A protein surface crowded with carboxylates is awkward to bind, because each acidic group that loses its water needs a new polar partner. The site considered here, on a PPM-type phosphatase domain-containing protein from Acidobacteriota, combined many such groups with a nonpolar stretch of loop. A series of nanobody variants was ranked against it, each design being compared with its parent, the best design up to that point. All structures and outcomes came from computation, and none was measured in the laboratory.

Target sequence: MSSVVVNVDWNAVAKVREYELVEARNLQLAMVPAEPLRSHGVEVAKSFLPAAEVGGDFLDYFLLSDDKVGLYVGDVTGKGLPAALYASLVLGTLRGIHKTGMPPSEALELLNNRLRVRAIQARYCAVQYAVFDPATQALCYANAGLPGPLHISARGCCELLEGGMPSGMFDSVRYALQTVQLHPGDAVLFFTDGLIEARNAQEEEFGIEQLQEICAQNHTAAAEALVARISAAVDRFVGGTPQYDDMASAVLKLDHHGR

Starting nanobody: EVQLLESGGGEVQPGGSLRLSCAASGFTLYLYLVSWYRQAPGKQREWVSTIFKGGGALYAESVKGRFTISRDNAKNTLYLQMSSLRAEDTAVYYCAKARGNRISDFSNPANYRNWGQGTLVTVKP

Predicted complex (target, then binder):
């Protein structure tokens, strides 16, 4: 029997692939909160900017029992579609963990253990998980491999303690629980590395110093305004160069009213 | 401008100790993934150790238990404390800043953007 030569319509193939990427992007964006969270004098707002159709950054914020506010911001190894798949695994695991109400440090330790059950070679994540208690105005957090969050107040902007090992890479990782007292008008910025690693045409990075300056200059802004101003400053700095890496950030802002 | 400057190399007897330093400028050291590498004569660069932003450390099997990576955030300086030195530790030691914090292979030199000039460590017979 003679062989059959198949004539592939590469325009049709490209259209199917493009459509699938658009759907993947819409799905990933649907996993991120659409609106700021506002509860008991706290506002949480985000900026979420994949470098391609999809990316390896993830972010969520939510209400917990007793009016507490939880949030996590993180990234995974790699870029593009493979990173987005692993990020979705991490996000799904975190959602199962956070609803148990355990402290951030224990949550990240459990995350690490669950990612190690079927470890994927050369894949791990960096993530911060924070819980704010409006009754005490205390923020508790743990950090698995991201830059320290920035505490923003009328006195300026300072880096909080740096974190520990990435999650999913090693067995038996421990994470420290950090506690920060917030005051009315204070904000905390959580961000992935892509923000400070954003590059201009001269291959210079945006850097932590510019981020701190923008945050300090805008310490009176509401959370949504602050994330927008940070994004605008990074956009001006990169000056039309293609986005190098995924960028995600979240601001938790404690209202000036306090009660 | 990112710069890395190693120092502390020298000659030492077998079993001795040295502390290498890497002074960083143009970036905040603890915000990035930074590693020590070494290159023995006639060999390719070999990964030695990596410190993560949270202070966790990885070591190559050949140096595990003998070398300790650390940093001083106030001085923006990376260190390598070497003890129980052996002849095979003779090399030029480099510090290197990773291209990003999401790299998966710390032993691949291509994942590092910025390198110092190196400092020579010689362990005498």
């Amino acid at each position: 029997m003679s062989s059959v030569v198949v004539n592939v319509d590469w325009n049709a193939v490209a259209k199917v692939r493009e459509y699938e990427l658009v759907e993947a992007r819409n799905l990933q964006l649907a996993m991120v909160p659409a609106e700021p969270l506002r509860s008991h004098g706290v506002e949480v707002a985000k900026s979420f900017l994949p470098a391609a159709e999809v990316g390896g950054d993830f972010l969520d914020y939510f209400l917990l029992s007793d009016d507490k506010v939880g949030l996590y911001v993180g990234d995974v190894t790699g870029k593009g579609l493979p990173a987005a798949l692993y990020a979705s695994l991490v996000l799904g695991t975190l959602r199962g963990i956070h609803k148990t109400g355990m402290p951030p440090s224990e949550a990240l330790e459990l995350l690490n253990n669950r990612l190690r059950v079927r470890a994927i070679q050369a894949r791990y994540c960096a993530v911060q998980y924070a819980v704010f208690d409006p009754a005490t105005q205390a923020l508790c957090y743990a950090n698995a491999g991201l830059p320290g969050p920035l505490h923003i107040s009328a006195r300026g902007c300072c880096e909080l303690l740096e974190g520990g090992m990435p999650s999913g890479m090693f067995d038996s990782v421990r994470y420290a629980l950090q506690t920060v007292q917030l005051h009315p008008g204070d904000a905390v910025l959580f961000f992935t590395d892509g923000l400070i690693e954003a590059r201009n045409a001269q291959e210079e990075e945006f850097g932590i110093e510019q981020l701190q300056e923008i945050c300090a200059q805008n310490h009176t802004a509401a959370a949504e305004a602050l994330v927008a101003r940070i994004s605008a400053a990074v956009d001006r700095f990169v000056g039309g160069t293609p986005q190098y890496d995924d960028m995600a950030s979240a601001v938790l802002k404690l209202d000036h009213h306090g009660r | 401008e990112v710069q890395l400057l190693e120092s502390g190399g020298g000659e030492v007897q077998p079993g001795g100790s040295l502390r290498l330093s890497c002074a960083a400028s143009g970036f905040t050291l603890y915000l990035y993934l930074v590693s020590w590498y070494r290159q023995a004569p006639g060999k390719q660069r070999e990964w030695v150790s990596t410190i993560f932003k949270g202070g966790g450390a990885l070591y190559a099997e050949s140096v595990k238990g003998r070398f300790t990576i650390s940093r001083d955030n106030a001085k923006n300086t990376l260190y390598l404390q070497m003890s129980s030195l052996r002849a095979e530790d003779t090399a030029v030691y480099y510090c290197a800043k990773a291209r990003g914090n999401r790299i998966s292979d710390f032993s691949n030199p291509a994942n590092y953007r910025n390198w110092g000039q190196g400092t020579l460590v010689t362990v005498k017979p």

Residues are numbered sequentially along each chain, without an antibody numbering scheme.

The first design combined R102->Y and S104->I in the nanobody's CDR3. R102 had formed salt bridges with the target's D57, D75, D245 and D246, while S104 had rested against its A122. The pair was predicted to be deleterious. No reliable binding geometry emerged, so the new contacts were unknown, although removing a cation from a cluster of aspartates was a plausible cause.

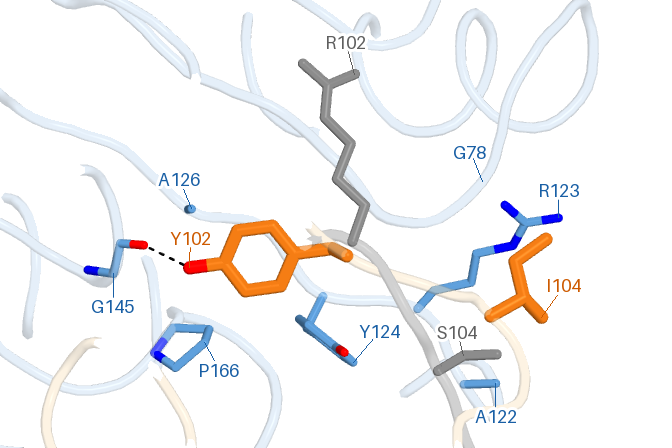
R102->Y and S104->I near target G78, A122 and Y124, with old side chains in gray, new ones in orange and target residues in blue. These views use one predicted model apiece and draw its polar contacts as dashes; the description keeps to bonds found in a majority of the models.

R102->Y was also paired with F52->D in CDR2, where the phenylalanine had lain against the target's M165, P166 and M169. This design was predicted to diminish binding, and it too could not be placed with confidence. An aspartate would suit those nonpolar neighbours poorly, but its effect could not be separated from the loss of the arginine.

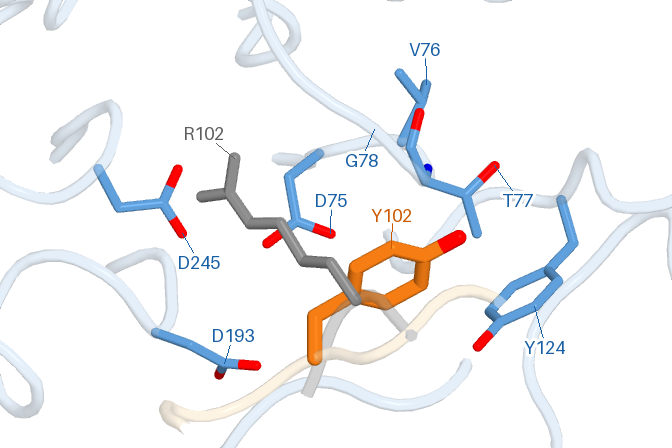
R102->Y, with the variant laid onto the parent's pose, among target D75, D193 and D245.

A single change, F52->I, replaced the same aromatic ring with a branched aliphatic group. It was predicted to be beneficial and was carried forward. I52 kept all three nonpolar contacts. Elsewhere, binder R102 gained a backbone hydrogen bond to target G78, while binder G54 lost one to target G163. The smaller side chain may have let the nanobody settle differently while still covering the patch.

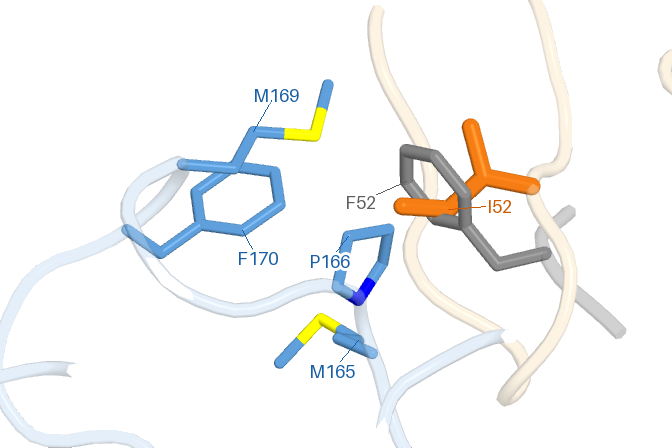
F52->I beside target M165, P166, M169 and F170.

In CDR3, R99->I was made together with G100->S. The backbone of R99 had hydrogen-bonded to target R199, and G100 had only grazed target E197. The combination was predicted to be advantageous and became the parent. The I99 backbone kept that bond and added one to target Y244, whereas S100 made only light contacts. Removing a positive charge near target R199 may also have helped, though neither change was tested alone.

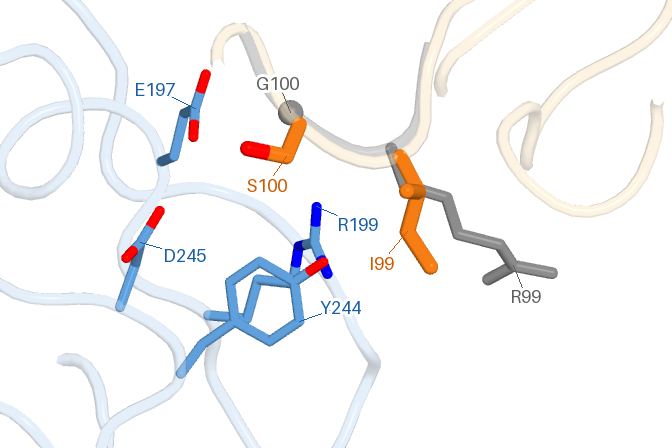
R99->I and G100->S with target E197, R199, Y244 and D245.

F106->Y added a hydroxyl to a CDR3 ring that lay against target M169. The change was predicted to be neutral, and the parent was retained. Y106 kept that contact and hydrogen-bonded to target Y124, but the backbone of binder I103 lost its own bond to Y124, and framework R71 lost a salt bridge to target E162. The gain and losses apparently cancelled.

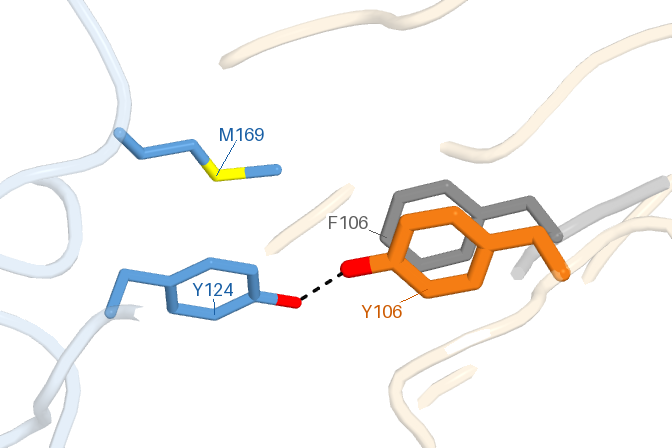
F106->Y next to target Y124 and M169.

R102->N shortened and neutralized the CDR3 side chain that, in this parent, paired with target D57, D75, D193, D245 and D246. It was predicted to be damaging. N102 hydrogen-bonded to target G78 and D245, but every salt bridge at this position disappeared. Because this change stood alone, it suggested that polarity could not replace the charge and reach of arginine, in keeping with both tyrosine designs.

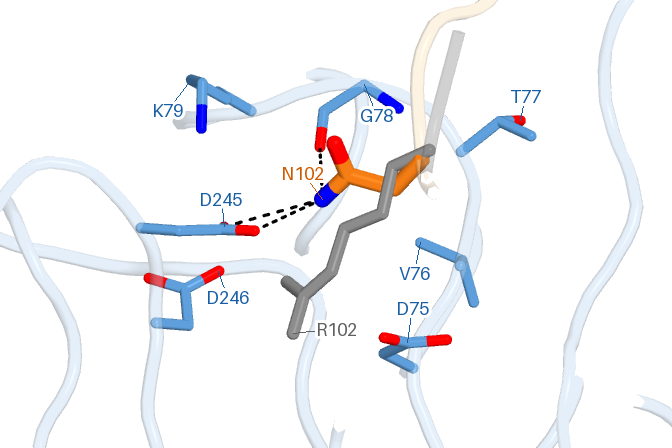
R102->N among target D75, G78, D245 and D246.

G54 in CDR2 had only brushed the target's G163, G164 and M165. Giving it a side chain through G54->L was predicted to diminish binding. L54 met target G145 and binder Y30 gained contact with target L161, but the salt bridge from binder R71 to target E162 was lost. Accommodating the leucine probably disturbed its surroundings.

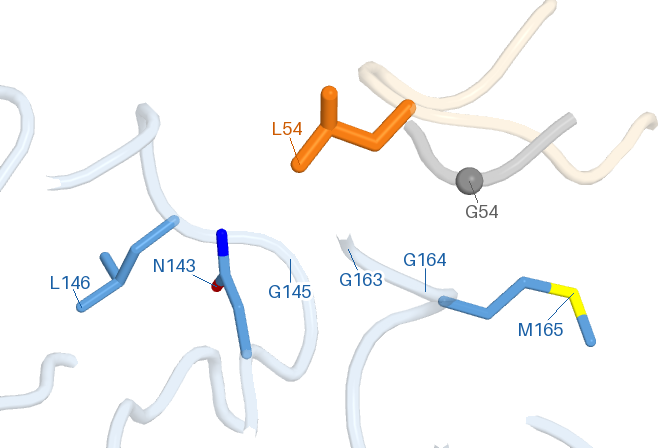
G54->L near target G145, G163, G164 and M165.

G54->M placed a more flexible, unbranched side chain beside the same target loop. This was also predicted to be deleterious. M54 lay against target G163, with the same gain at binder Y30 and loss at binder R71, which pointed to added bulk as the likely difficulty.

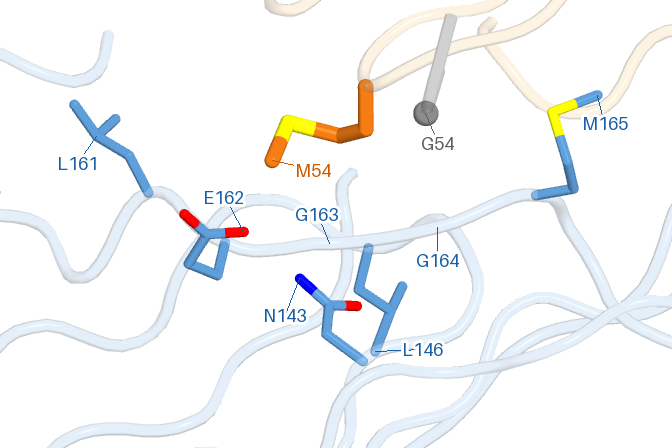
G54->M alongside target L161, E162, G163 and G164.

Another design replaced that glycine through G54->R and added I99->L in CDR3, where the backbone had bonded to target R199 and Y244. Together they were predicted to be damaging. L99 preserved both bonds, and R54 formed a salt bridge with target E159 and a hydrogen bond to the backbone of target L161. However, binder R71 again lost its salt bridge, and binder I103 lost its bond to target Y124. Although L99 may have contributed, all three replacements were consistent with limited room at position 54.

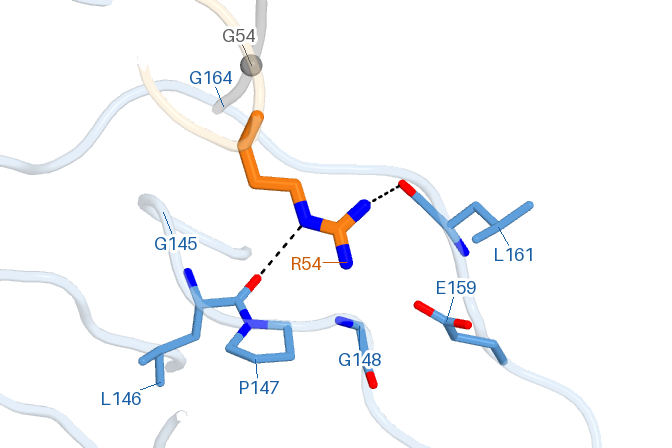
G54->R with target G145, E159, L161 and G164.

S100->Y introduced a large ring into CDR3, where serine had lightly touched target E197, Y244 and D245. The change was predicted to diminish binding. Y100 lay against target K79 and Y244, but binder R102 lost its close packing with target D245 and its hydrogen bond to the backbone of target D246. The ring seemed to gain its contacts at the expense of the arginine's fit.

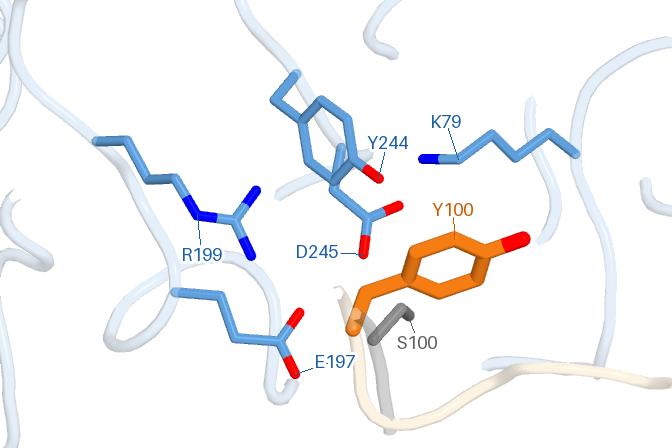
S100->Y near target K79, E197, Y244 and D245.

Two CDR1 changes, T28->K and Y32->S, were made together. T28 had hydrogen-bonded to target E209, while Y32 had lain against target E197 and E205 and hydrogen-bonded to the latter. The design was predicted to boost binding, and both changes were kept. K28 formed a salt bridge with E209, S32 had no persistent contact, and binder R71 lost its salt bridge, showing that this interaction was dispensable here. The new charge pair offered a likely explanation, but a benefit from removing the tyrosine could not be excluded.

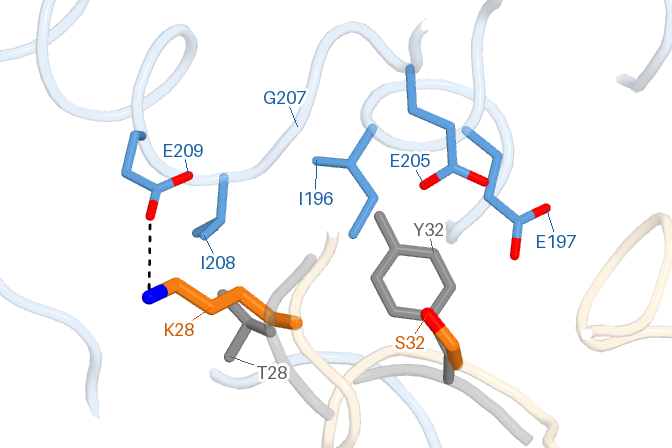
T28->K and Y32->S with target E197, E205 and E209.

K28->L then removed the lysine paired with target E209, while S100->Y again replaced the serine near target Y244 and D245. This combination was predicted to be strongly deleterious. L28 scarcely reached target I208, Y100 contacted target K79, and binder R102 lost the same contacts as with S100->Y alone. The larger penalty suggested an added cost from losing the salt bridge, although the two designs had different parents.

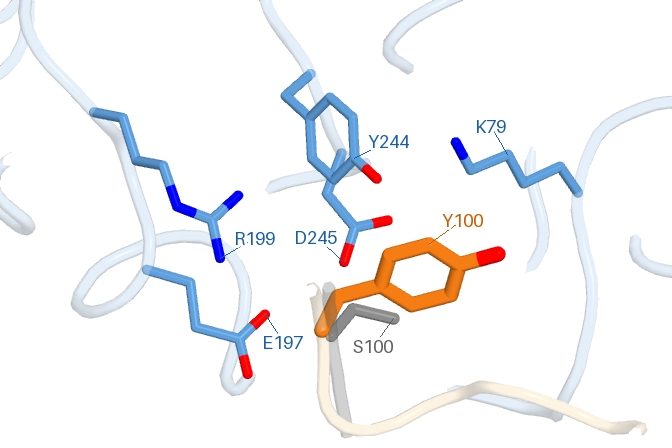
S100->Y beside target K79, R199, Y244 and D245.

Y30->Q in CDR1 was combined with N114->D in CDR3. Y30 had rested on target E159 and E162 and hydrogen-bonded to E159, whereas N114 had no stable partner on the target. The pair was predicted to be severely damaging. Q30 only skimmed the two glutamates, while D114 gained a salt bridge to target R199. Loss of the ring's contacts may have been responsible, as may the extra negative charge near an acidic surface.

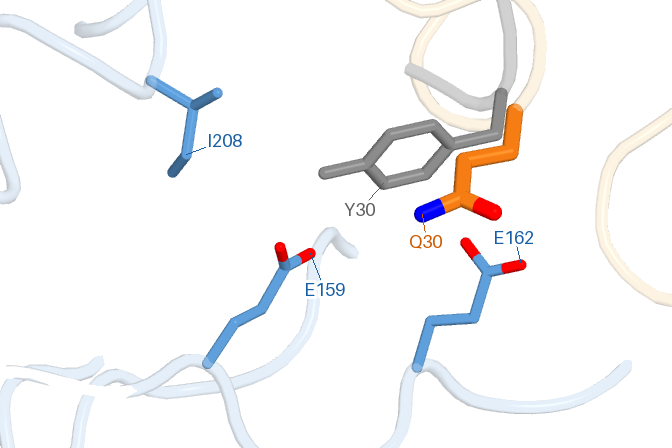
Y30->Q near target E159, E162 and I208.

L58->Y enlarged a CDR2 residue that had been in contact with target F170. Binding was predicted to diminish. Y58 lay against target M169 instead, and binder I52 also lost touch with F170. The leucine probably fitted this part of the nonpolar patch better than the larger, more polar ring.

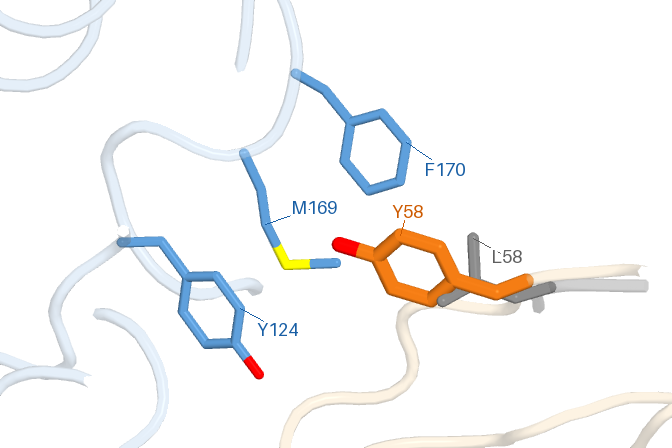
L58->Y with target Y124, M169 and F170.

Y30->R and S104->G replaced, respectively, the CDR1 ring on target E159 and E162 and the CDR3 serine against target A122. They were predicted to be tolerated, with no clear gain, and were not carried forward. R30 formed salt bridges with both glutamates, G104 made only glancing contacts, and binder L31 lost contact with target P147. Arginine may have compensated for the ring in a way that glutamine could not, though each came with a second change.

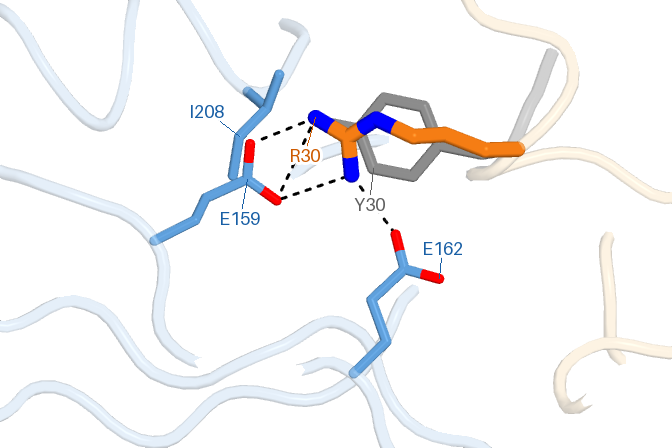
Y30->R near target E159, E162 and I208.

The best design overall carried T28->K, Y32->S, F52->I, R99->I and G100->S. Together these changes were predicted to boost binding greatly over the starting nanobody, and the interface was modelled with moderate confidence.

Final nanobody: EVQLLESGGGEVQPGGSLRLSCAASGFKLYLSLVSWYRQAPGKQREWVSTIIKGGGALYAESVKGRFTISRDNAKNTLYLQMSSLRAEDTAVYYCAKAISNRISDFSNPANYRNWGQGTLVTVKP

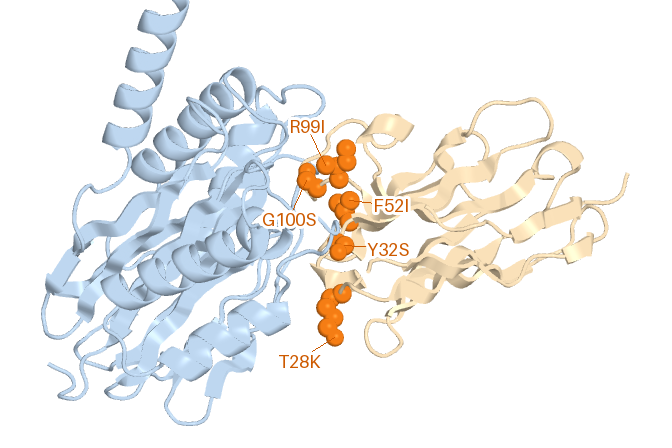
The whole final complex, with the target in pale blue, the binder in pale orange and side chains that differ from the start as orange spheres.

The predictions favored a binder that met the target's acidic groups with well-placed cations, most clearly R102 among target D57, D75, D245 and D246. In the best design, binder K28, K53, K97 and R113 also paired with target E209, D193, E205 and E203, respectively, and binder N101 hydrogen-bonded to target D193 and E197. Position 30 appeared to need a side chain, such as tyrosine or arginine, that engaged target E159 and E162. Aliphatic residues suited the nonpolar surfaces, with binder I52 and L58 on the patch around target M169 and F170, I99 on target Y244, and the unvaried L31 on target P147, I196 and I208. Small residues were preferred at binder positions 54 and 100. The predictions disfavored neutralizing position 102, enlarging position 54 and placing tyrosine at 58 or 100, even where the new side chain made contacts of its own.